# Fitting a helical minibinder to a GntR family regulator

The surface this binder covers is a patchwork of helices and loops, where a cluster of hydrophobic side chains lies among charged residues, glutamines and exposed backbone. It belongs to a GntR family transcriptional regulator from Lactobacillaceae.

Target sequence: MQVNDQSGLPYYEQLILHVKQQIVQGILQPGDRLPSVRDMARQEQLNPNTVSKAYKQLEAQQVITTVHGKGTYVRETAVVAGDSAQVVATKKQLFTLLTELRYLGVPLDEVVKWIKEAYQGVEQ

The starting minibinder, 75 residues long: SSNLSPAQIRRLKRQLLEAAWHLEQLVARLRRKAAAGPGVTEAERRRDRATIAEAQRALRQIQRDLAELDELERQ

The predicted pose of the binder on its target:
């Protein structure tokens, strides 16, 4: 993961998105094991508390699960089980950002271009 | 490689550790497939064993590269 302060997102949110992107892209698959909090912190050069916060939120969102004595794993339903309440909440956040972009004068056709880029893969 | 900045060393270590993580998961998946038994042909088993061997060679190279980067970091 490349941590990017340009997003305006806290580092723990960037880590959450990175894990989800790898799942959407098929790089991480259901049943795969994530590194421990300490190993992920070393790998990503993040504070262990930041990684722990990201893992707790991913677990609350049912993306990952911790199996006592065995580690942390991608849930078998991580890709398919979009909770309709999570979708609604995410749509509301998106609409807030779209309002800000309209205030900043970003034309609709540019926003549509960005959406297509995001659904095709990671921005380059 | 001897001209790497500290920031470049950190980026390379991150990339190598992430690659090692993904290779480890590939090996684990193929071992689980082999352990599941029925429905896996002998041709598939040979191919998967070759893939595991390639992944393990890559993991050993990553370990050597990380050790080299660790040494450069101490300088």
């Amino acid at each position: 993961m490349q941590v990017n302060d340009q997003s305006g997102l806290p580092y723990y949110e960037q880590l959450i998105l990175h894990v989800k992107q790898q799942i959407v892209q098929g790089i991480l698959q259901p049943g795969d094991r994530l590194p421990s909090v300490r190993d992920m912190a070393r790998q990503e050069q993040l504070n262990p508390n930041t990684v722990s916060k990201a893992y707790k939120q991913l677990e609350a969102q049912q993306v990952i699960t911790t199996v006592h004595g065995k580690g942390t794993y991608v849930r078998e339903t991580a890709v398919v089980a979009g909770d309709s309440a999570q979708v609604v909440a995410t749509k509301k956040q998106l609409f807030t950002l779209l309002t800000e972009l309209r205030y900043l004068g970003v034309p609709l056709d540019e926003v549509v271009k960005w959406i297509k880029e995001a659904y095709q893969g990671v921005e380059q | 490689s001897s001209n790497l900045s500290p920031a470049q060393i950190r980026r390379l270590k991150r990339q190598l550790l992430e690659a090692a993580w993904h290779l480890e998961q590939l090996v684990a998946r193929l071992r689980r497939k082999a352990a599941a038994g029925p429905g896996v042909t002998e041709a598939e088993r040979r191919r998967d064993r070759a893939t595991i061997a390639e992944a393990q060679r890559a993991l050993r190279q990553i370990q050597r590269d990380l050790a080299e980067l660790d040494e450069l970091e101490r300088q």

Each design below is compared with the parent, meaning the best design so far. All structures and outcomes are computed by a prediction model, with no assay behind them.

## The first helix and the polar rim

Problem: The binder meets the target with its first helix. What happens with R14Q/R29V, which replaces two arginines along it?

Solution: Predicted affinity decreases. In the parent, binder Arg14 rests against target Glu44, while binder Arg29 lies against Gln29 and forms a salt bridge with Asp32. Removing a positive charge beside each acidic residue is a plausible cost, but the variant cannot be placed reliably, so its new contacts are unknown.

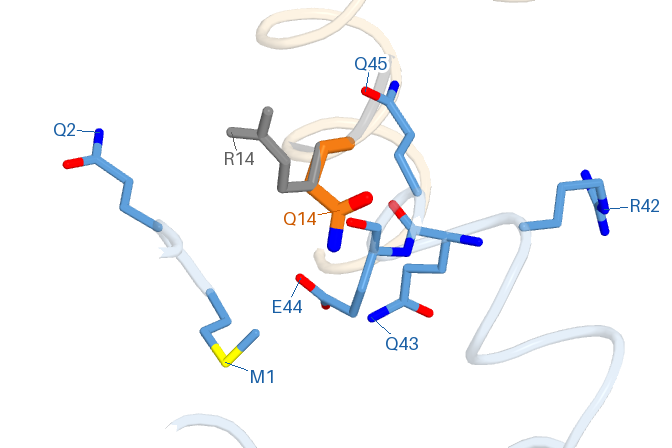
R14Q overlaid on the parent's pose near target Met1, Gln43 and Glu44, with the old side chain gray, the new one orange and target residues blue. In every panel, a dashed line is a polar contact in that particular model; the discussion ignores those that don't recur across predictions.

Problem: How does E18D/R29I compare with the starting design?

Solution: It scores below it. Binder Glu18 hydrogen bonds to target His18, Gln22 and the backbone of Met1, despite the like charge of Glu44 nearby. Aspartate is one carbon shorter and may not reach those partners, and isoleucine cannot replace the Arg29 salt bridge. The predicted complex is too uncertain to say which matters more.

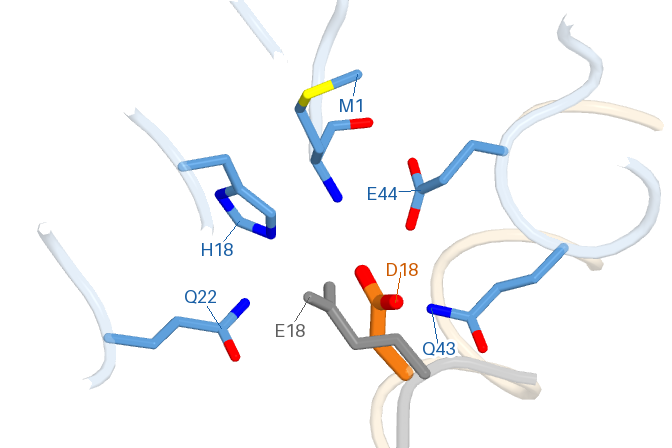
E18D on the parent's pose, with target Met1, His18, Gln22 and Glu44.

Problem: K13I/L17Q makes one binder position hydrophobic and another, a turn away, polar. What follows?

Solution: The modelled interaction gets weaker. Binder Lys13 only grazes target Gln45, whereas Leu17 sits against target Arg42 and Gln43. Long polar residues have carbon stems that a leucine can cover, and glutamine may do that job less well. No dependable binding geometry emerges to check the idea.

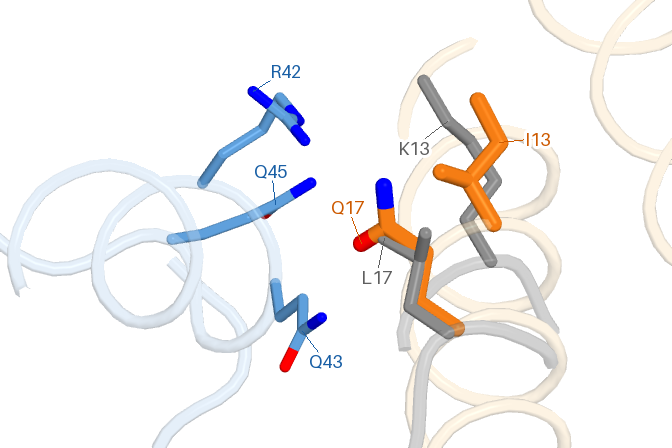
L17Q and K13I beside target Arg42, Gln43 and Gln45.

## Behind the binding face

Problem: What does T41S/Q56L do, in the binder's loop and second helix?

Solution: Computed binding goes down, and the binder's position becomes uncertain. Neither Thr41 nor Gln56 touches the target consistently in the parent, so contacts do not explain this. The starting interface may simply be easy to unsettle, which is a reason to read its other losses cautiously.

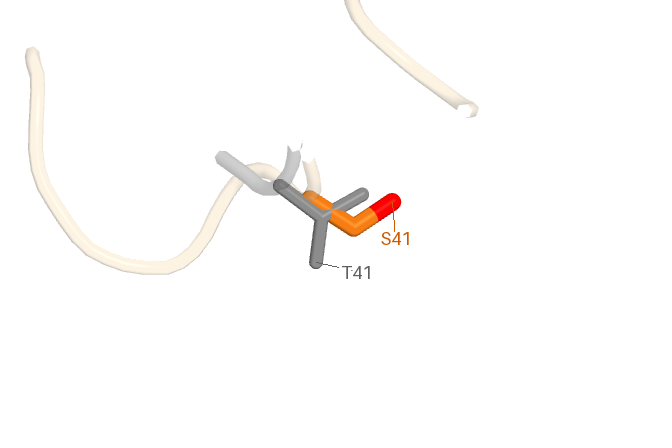
T41S overlaid on the parent's pose, with no target residue near enough to draw.

## Along the binding face, from target Gln45 to Asp32

Problem: Back on the first helix, how does R14S/R32L fare?

Solution: This design is predicted to bind more weakly, with no clear placement on the target. Serine is probably too short to lie along target Glu44 as Arg14 does. Binder Arg32 only brushes target Gly31 and Asp32, but charges attract without close contact, and leucine would give up that attraction.

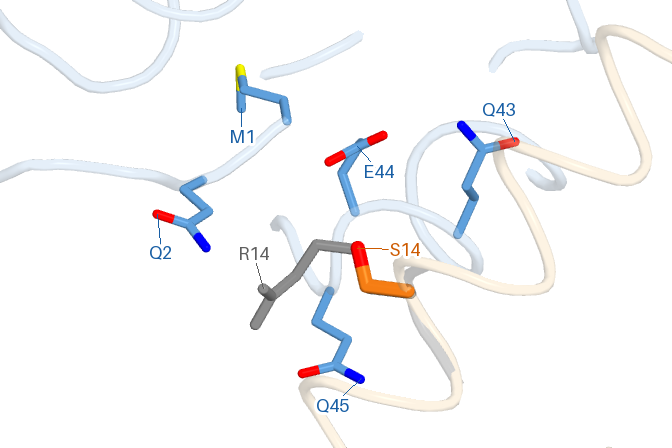
R14S on the parent's pose, near target Met1, Glu44 and Gln45.

Problem: L17Y/R29K adds an aromatic ring and exchanges one positive residue for another. Which way does the prediction move?

Solution: Predicted affinity falls. Tyrosine may be too bulky for the spot that binder Leu17 occupies against target Arg42 and Gln43. Lysine keeps the charge facing target Asp32 but lacks arginine's flat, branched tip. Both are inferences from the parent, since the variant's pose is unreliable.

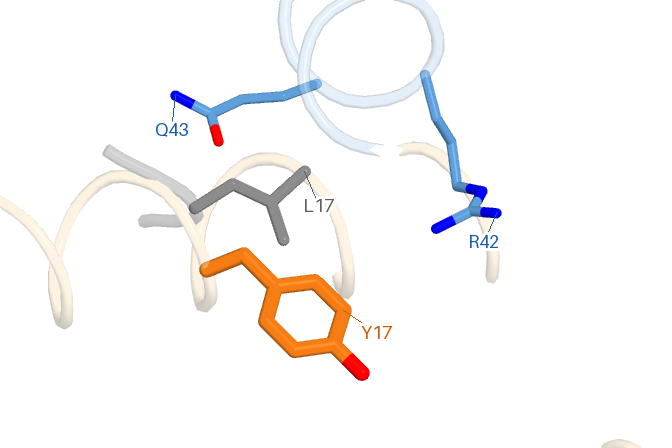
L17Y next to target Arg42 and Gln43.

Problem: What is the effect of R14N/R29Y?

Solution: The modelled interaction weakens. Asparagine shortens the side chain beside target Glu44, and tyrosine removes the charge that pairs with target Asp32. With two simultaneous changes and no trustworthy complex, the loss cannot be assigned to either mutation.

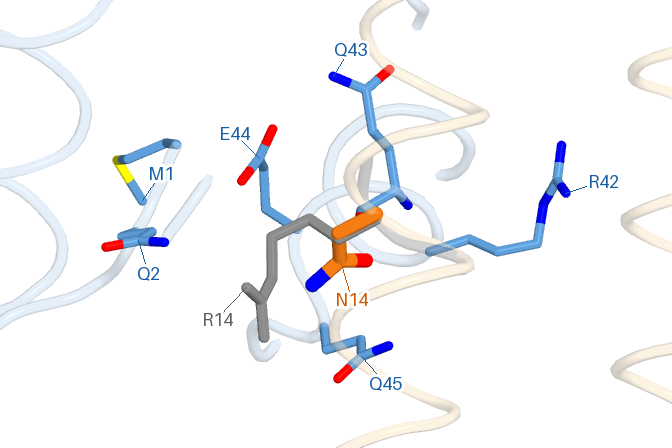
R14N overlaid on the parent's pose, among target Met1, Gln43, Glu44 and Gln45.

Problem: How does the binder respond to E18P/R32M?

Solution: Computed binding drops, and the model no longer settles on a pose. Proline cannot make Glu18's hydrogen bonds to target Met1, His18 and Gln22. It also lacks the backbone amide hydrogen that a helix relies on, so it may distort the binding face. Methionine meanwhile removes a positive charge near target Asp32.

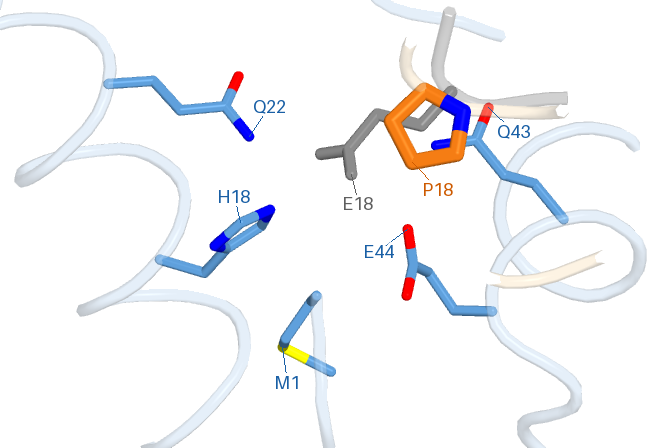
E18P on the parent's pose, facing target Met1, His18 and Gln22.

Problem: R14E/L17R rearranges the charges on the helix. What is the result?

Solution: It scores below the parent. Although the variant's own geometry is unresolved, the parent's suggests two repulsions: binder Glu14 would face target Glu44, and binder Arg17 would face target Arg42. Neighboring spots on a surface can carry opposite charges, so each position needs its own match.

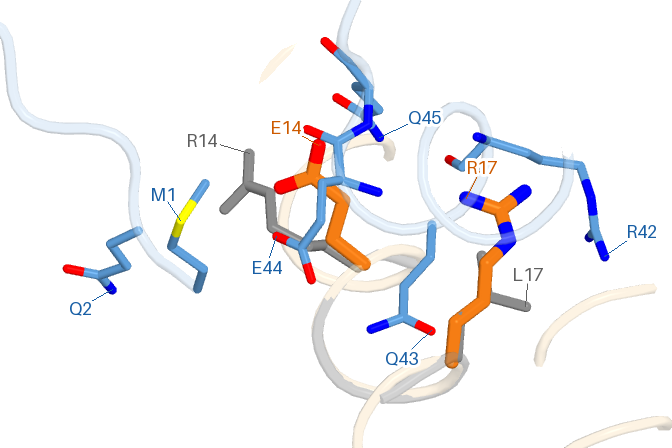
R14E and L17R overlaid on the parent's pose, with target Arg42, Gln43 and Glu44.

Problem: Where does R10N/R14W land?

Solution: It is predicted to bind more weakly. Binder Arg10 leans on target Gln45 and shares a backbone hydrogen bond with it. A short asparagine may offer less contact there, and tryptophan's large ring may suit the polar surroundings of target Glu44 poorly. Neither new side chain can be located with confidence.

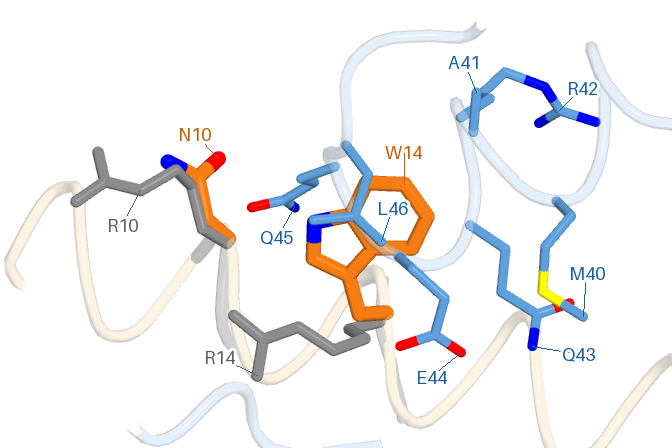
R14W and R10N on the parent's pose, along the target stretch from Met40 to Leu46.

## The hydrophobic cluster and the binder's outer surface

Problem: What comes of E18T/W21R, in the middle of the helix?

Solution: Predicted affinity decreases, leaving no well-defined complex. Binder Trp21 nestles against target Leu28, Leu34, Pro35 and Met40, and hydrogen bonds to the backbone of Arg33. Arginine can donate a hydrogen bond too, but it would bring a charge into this oily patch. Threonine probably also falls short of Glu18's partners.

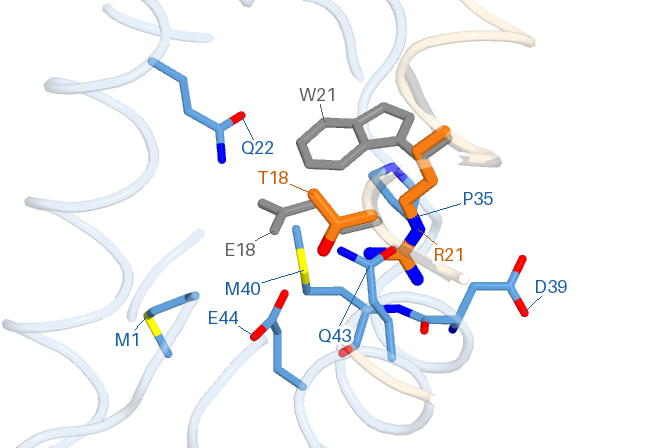
W21R and E18T overlaid on the parent's pose, with target Met1, Gln22, Pro35 and Met40.

Problem: Q8E/Q61V changes one residue in each of the first two helices. How does it compare?

Solution: Computed binding stays about the same. Neither position has a lasting contact with the target, before or after. Binder Arg14 picks up a hydrogen bond to the backbone of target Met1, without evident benefit. The starting design remains the parent.

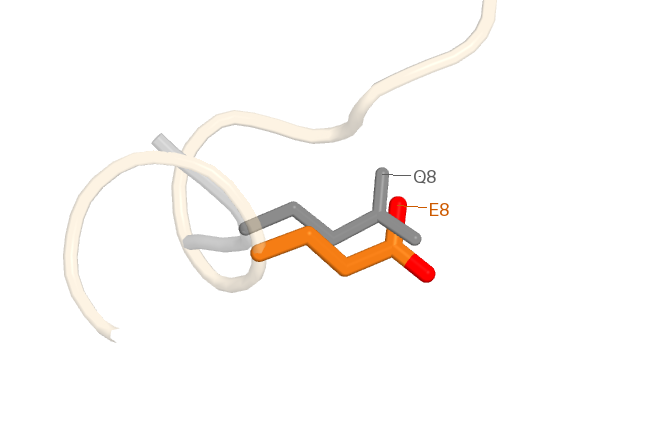
Q8E, with no target residue close enough to be shown.

## The target's Asp32 loop and Glu44 edge

Problem: What happens with Q25Y/R32V?

Solution: The modelled interaction gets weaker. Binder Gln25 lies against target Asp32 and Arg33 and hydrogen bonds to the Arg33 backbone. Tyrosine may crowd this loop, and valine removes a positive charge near it, though the pose is too doubtful to confirm either effect.

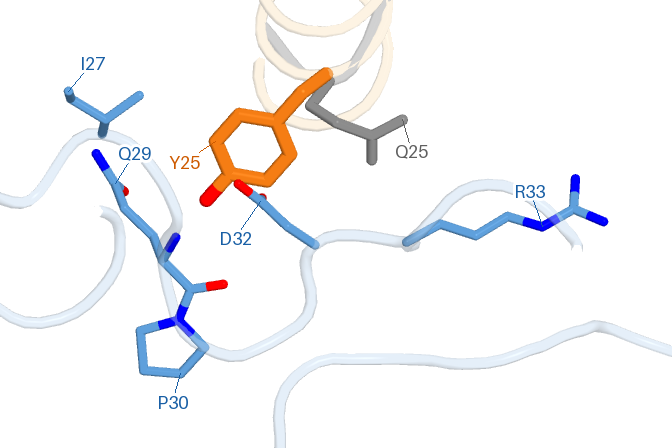
Q25Y on the parent's pose, beside target Ile27, Asp32 and Arg33.

Problem: And what about R10K/Q25L?

Solution: Predicted affinity increases, and this design becomes the parent. Binder Lys10 keeps the contacts that arginine made with target Gln45. Leu25 still touches target Asp32 but gives up Arg33, including the backbone hydrogen bond.

The gains appear elsewhere. Binder Trp21 now also touches target Gln22, Arg29 hydrogen bonds to the backbone of target Ile27, and Arg32 forms a salt bridge with target Asp32, while Glu18 loses its bond to target Gln22. The helix may be seating itself better overall, though neither mutation can be credited alone.

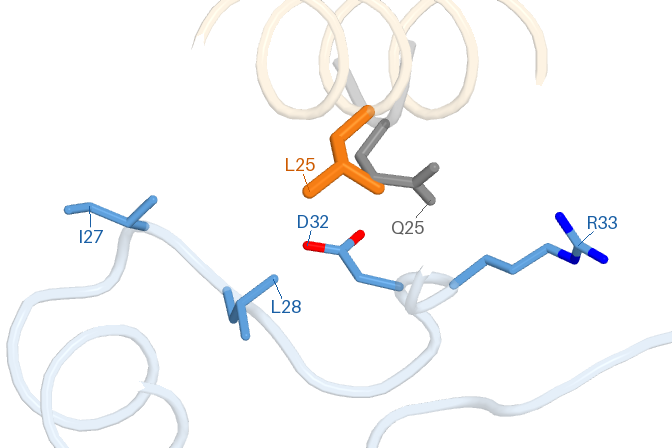
Q25L with target Ile27, Leu28, Asp32 and Arg33.

Problem: On the parent carrying Lys10 and Leu25, what does L25P/R29Y do?

Solution: Computed binding goes down sharply, and no convincing pose remains. In this parent, binder Arg29 hydrogen bonds to target Gln29 and the Ile27 backbone as well as pairing with Asp32, a network that tyrosine is unlikely to reproduce. Proline replaces the leucine resting on target Asp32 and may kink the helix just one turn from binder Trp21.

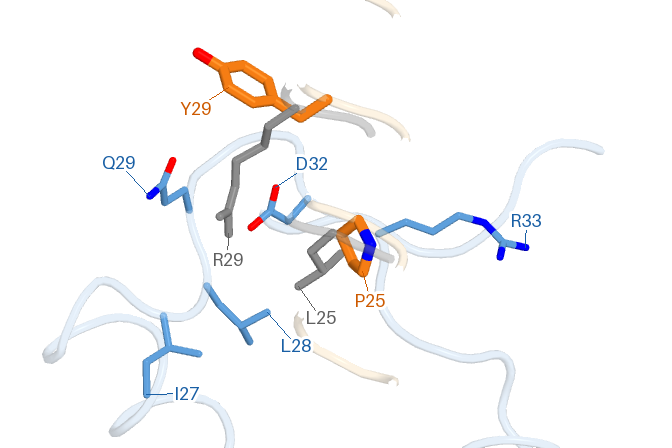
R29Y and L25P overlaid on the parent's pose, near target Ile27, Gln29 and Asp32.

Problem: From the same parent, how does R14N/L25N fare?

Solution: It is predicted to bind far more tightly, and both mutations are kept. Binder Arg14 had rested on target Glu44 and hydrogen bonded to Gln45. Asn14 instead bonds to target Glu44 and the backbones of Met1 and Gln43. Binder Asn25 keeps the contact with target Asp32 and restores the bond to the Arg33 backbone.

Some interactions go: binder Glu18 and Arg29 lose their bonds to the backbones of target Met1 and Ile27, respectively, and binder Arg32 loses its salt bridge. Short amides may more than compensate because they sacrifice little flexibility when they bond. R14N also appeared in a design that scored below the start, so its value probably depends on its company, including whether Arg29 is present.

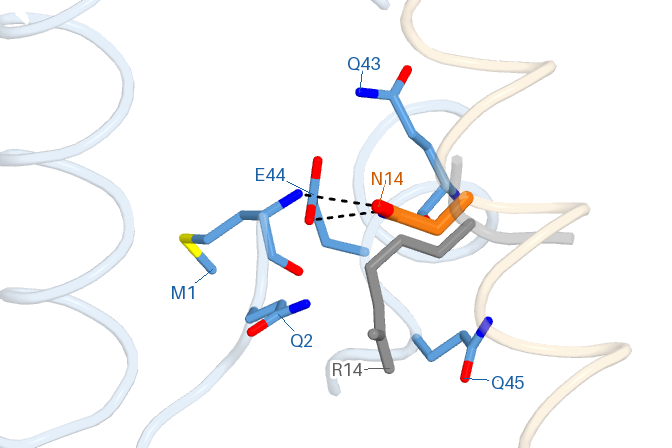
R14N among target Met1, Gln43, Glu44 and Gln45.

## The whole interface

The best design overall is R10K/R14N/Q25N relative to the start. It scores far above the starting design, and its interface is predicted with confidence.

Final sequence: SSNLSPAQIKRLKNQLLEAAWHLENLVARLRRKAAAGPGVTEAERRRDRATIAEAQRALRQIQRDLAELDELERQ

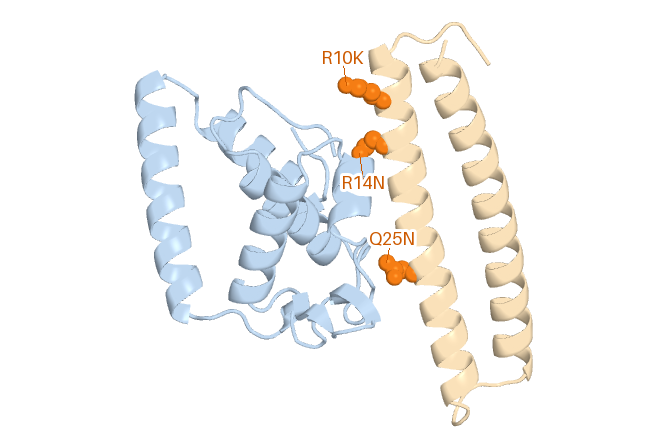
The final complex, with the target pale blue, the binder pale orange and the side chains that differ from the start as orange spheres.

The predictions favor an unbroken helix with a hydrophobic center and polar contacts on either side. Because mutations came in pairs, each position's preference is an inference. At the center, binder Trp21 covers target Leu28, Leu34, Pro35 and Met40 while bonding to the Arg33 backbone, and Leu17 supplies a medium-sized hydrophobic side chain against target Arg42 and Gln43.

Around them, the favored residues are short amides at binder positions 14 and 25, which reach the target's backbone, and a glutamate at 18, long enough to meet target His18 and Gln22. Binder His22, never varied here, bonds to target Gln22 and touches Ile27. At the ends, the predictions favor arginine at 29 to pair with target Asp32, and a long side chain such as lysine at 10 against target Gln45.

The changes to avoid, judging by these predictions, are proline within the binding helix, a charge in place of Trp21, loss of Arg29, new like charges facing target Arg42 or Glu44, and bulky aromatic rings at binder positions 14, 17 and 25.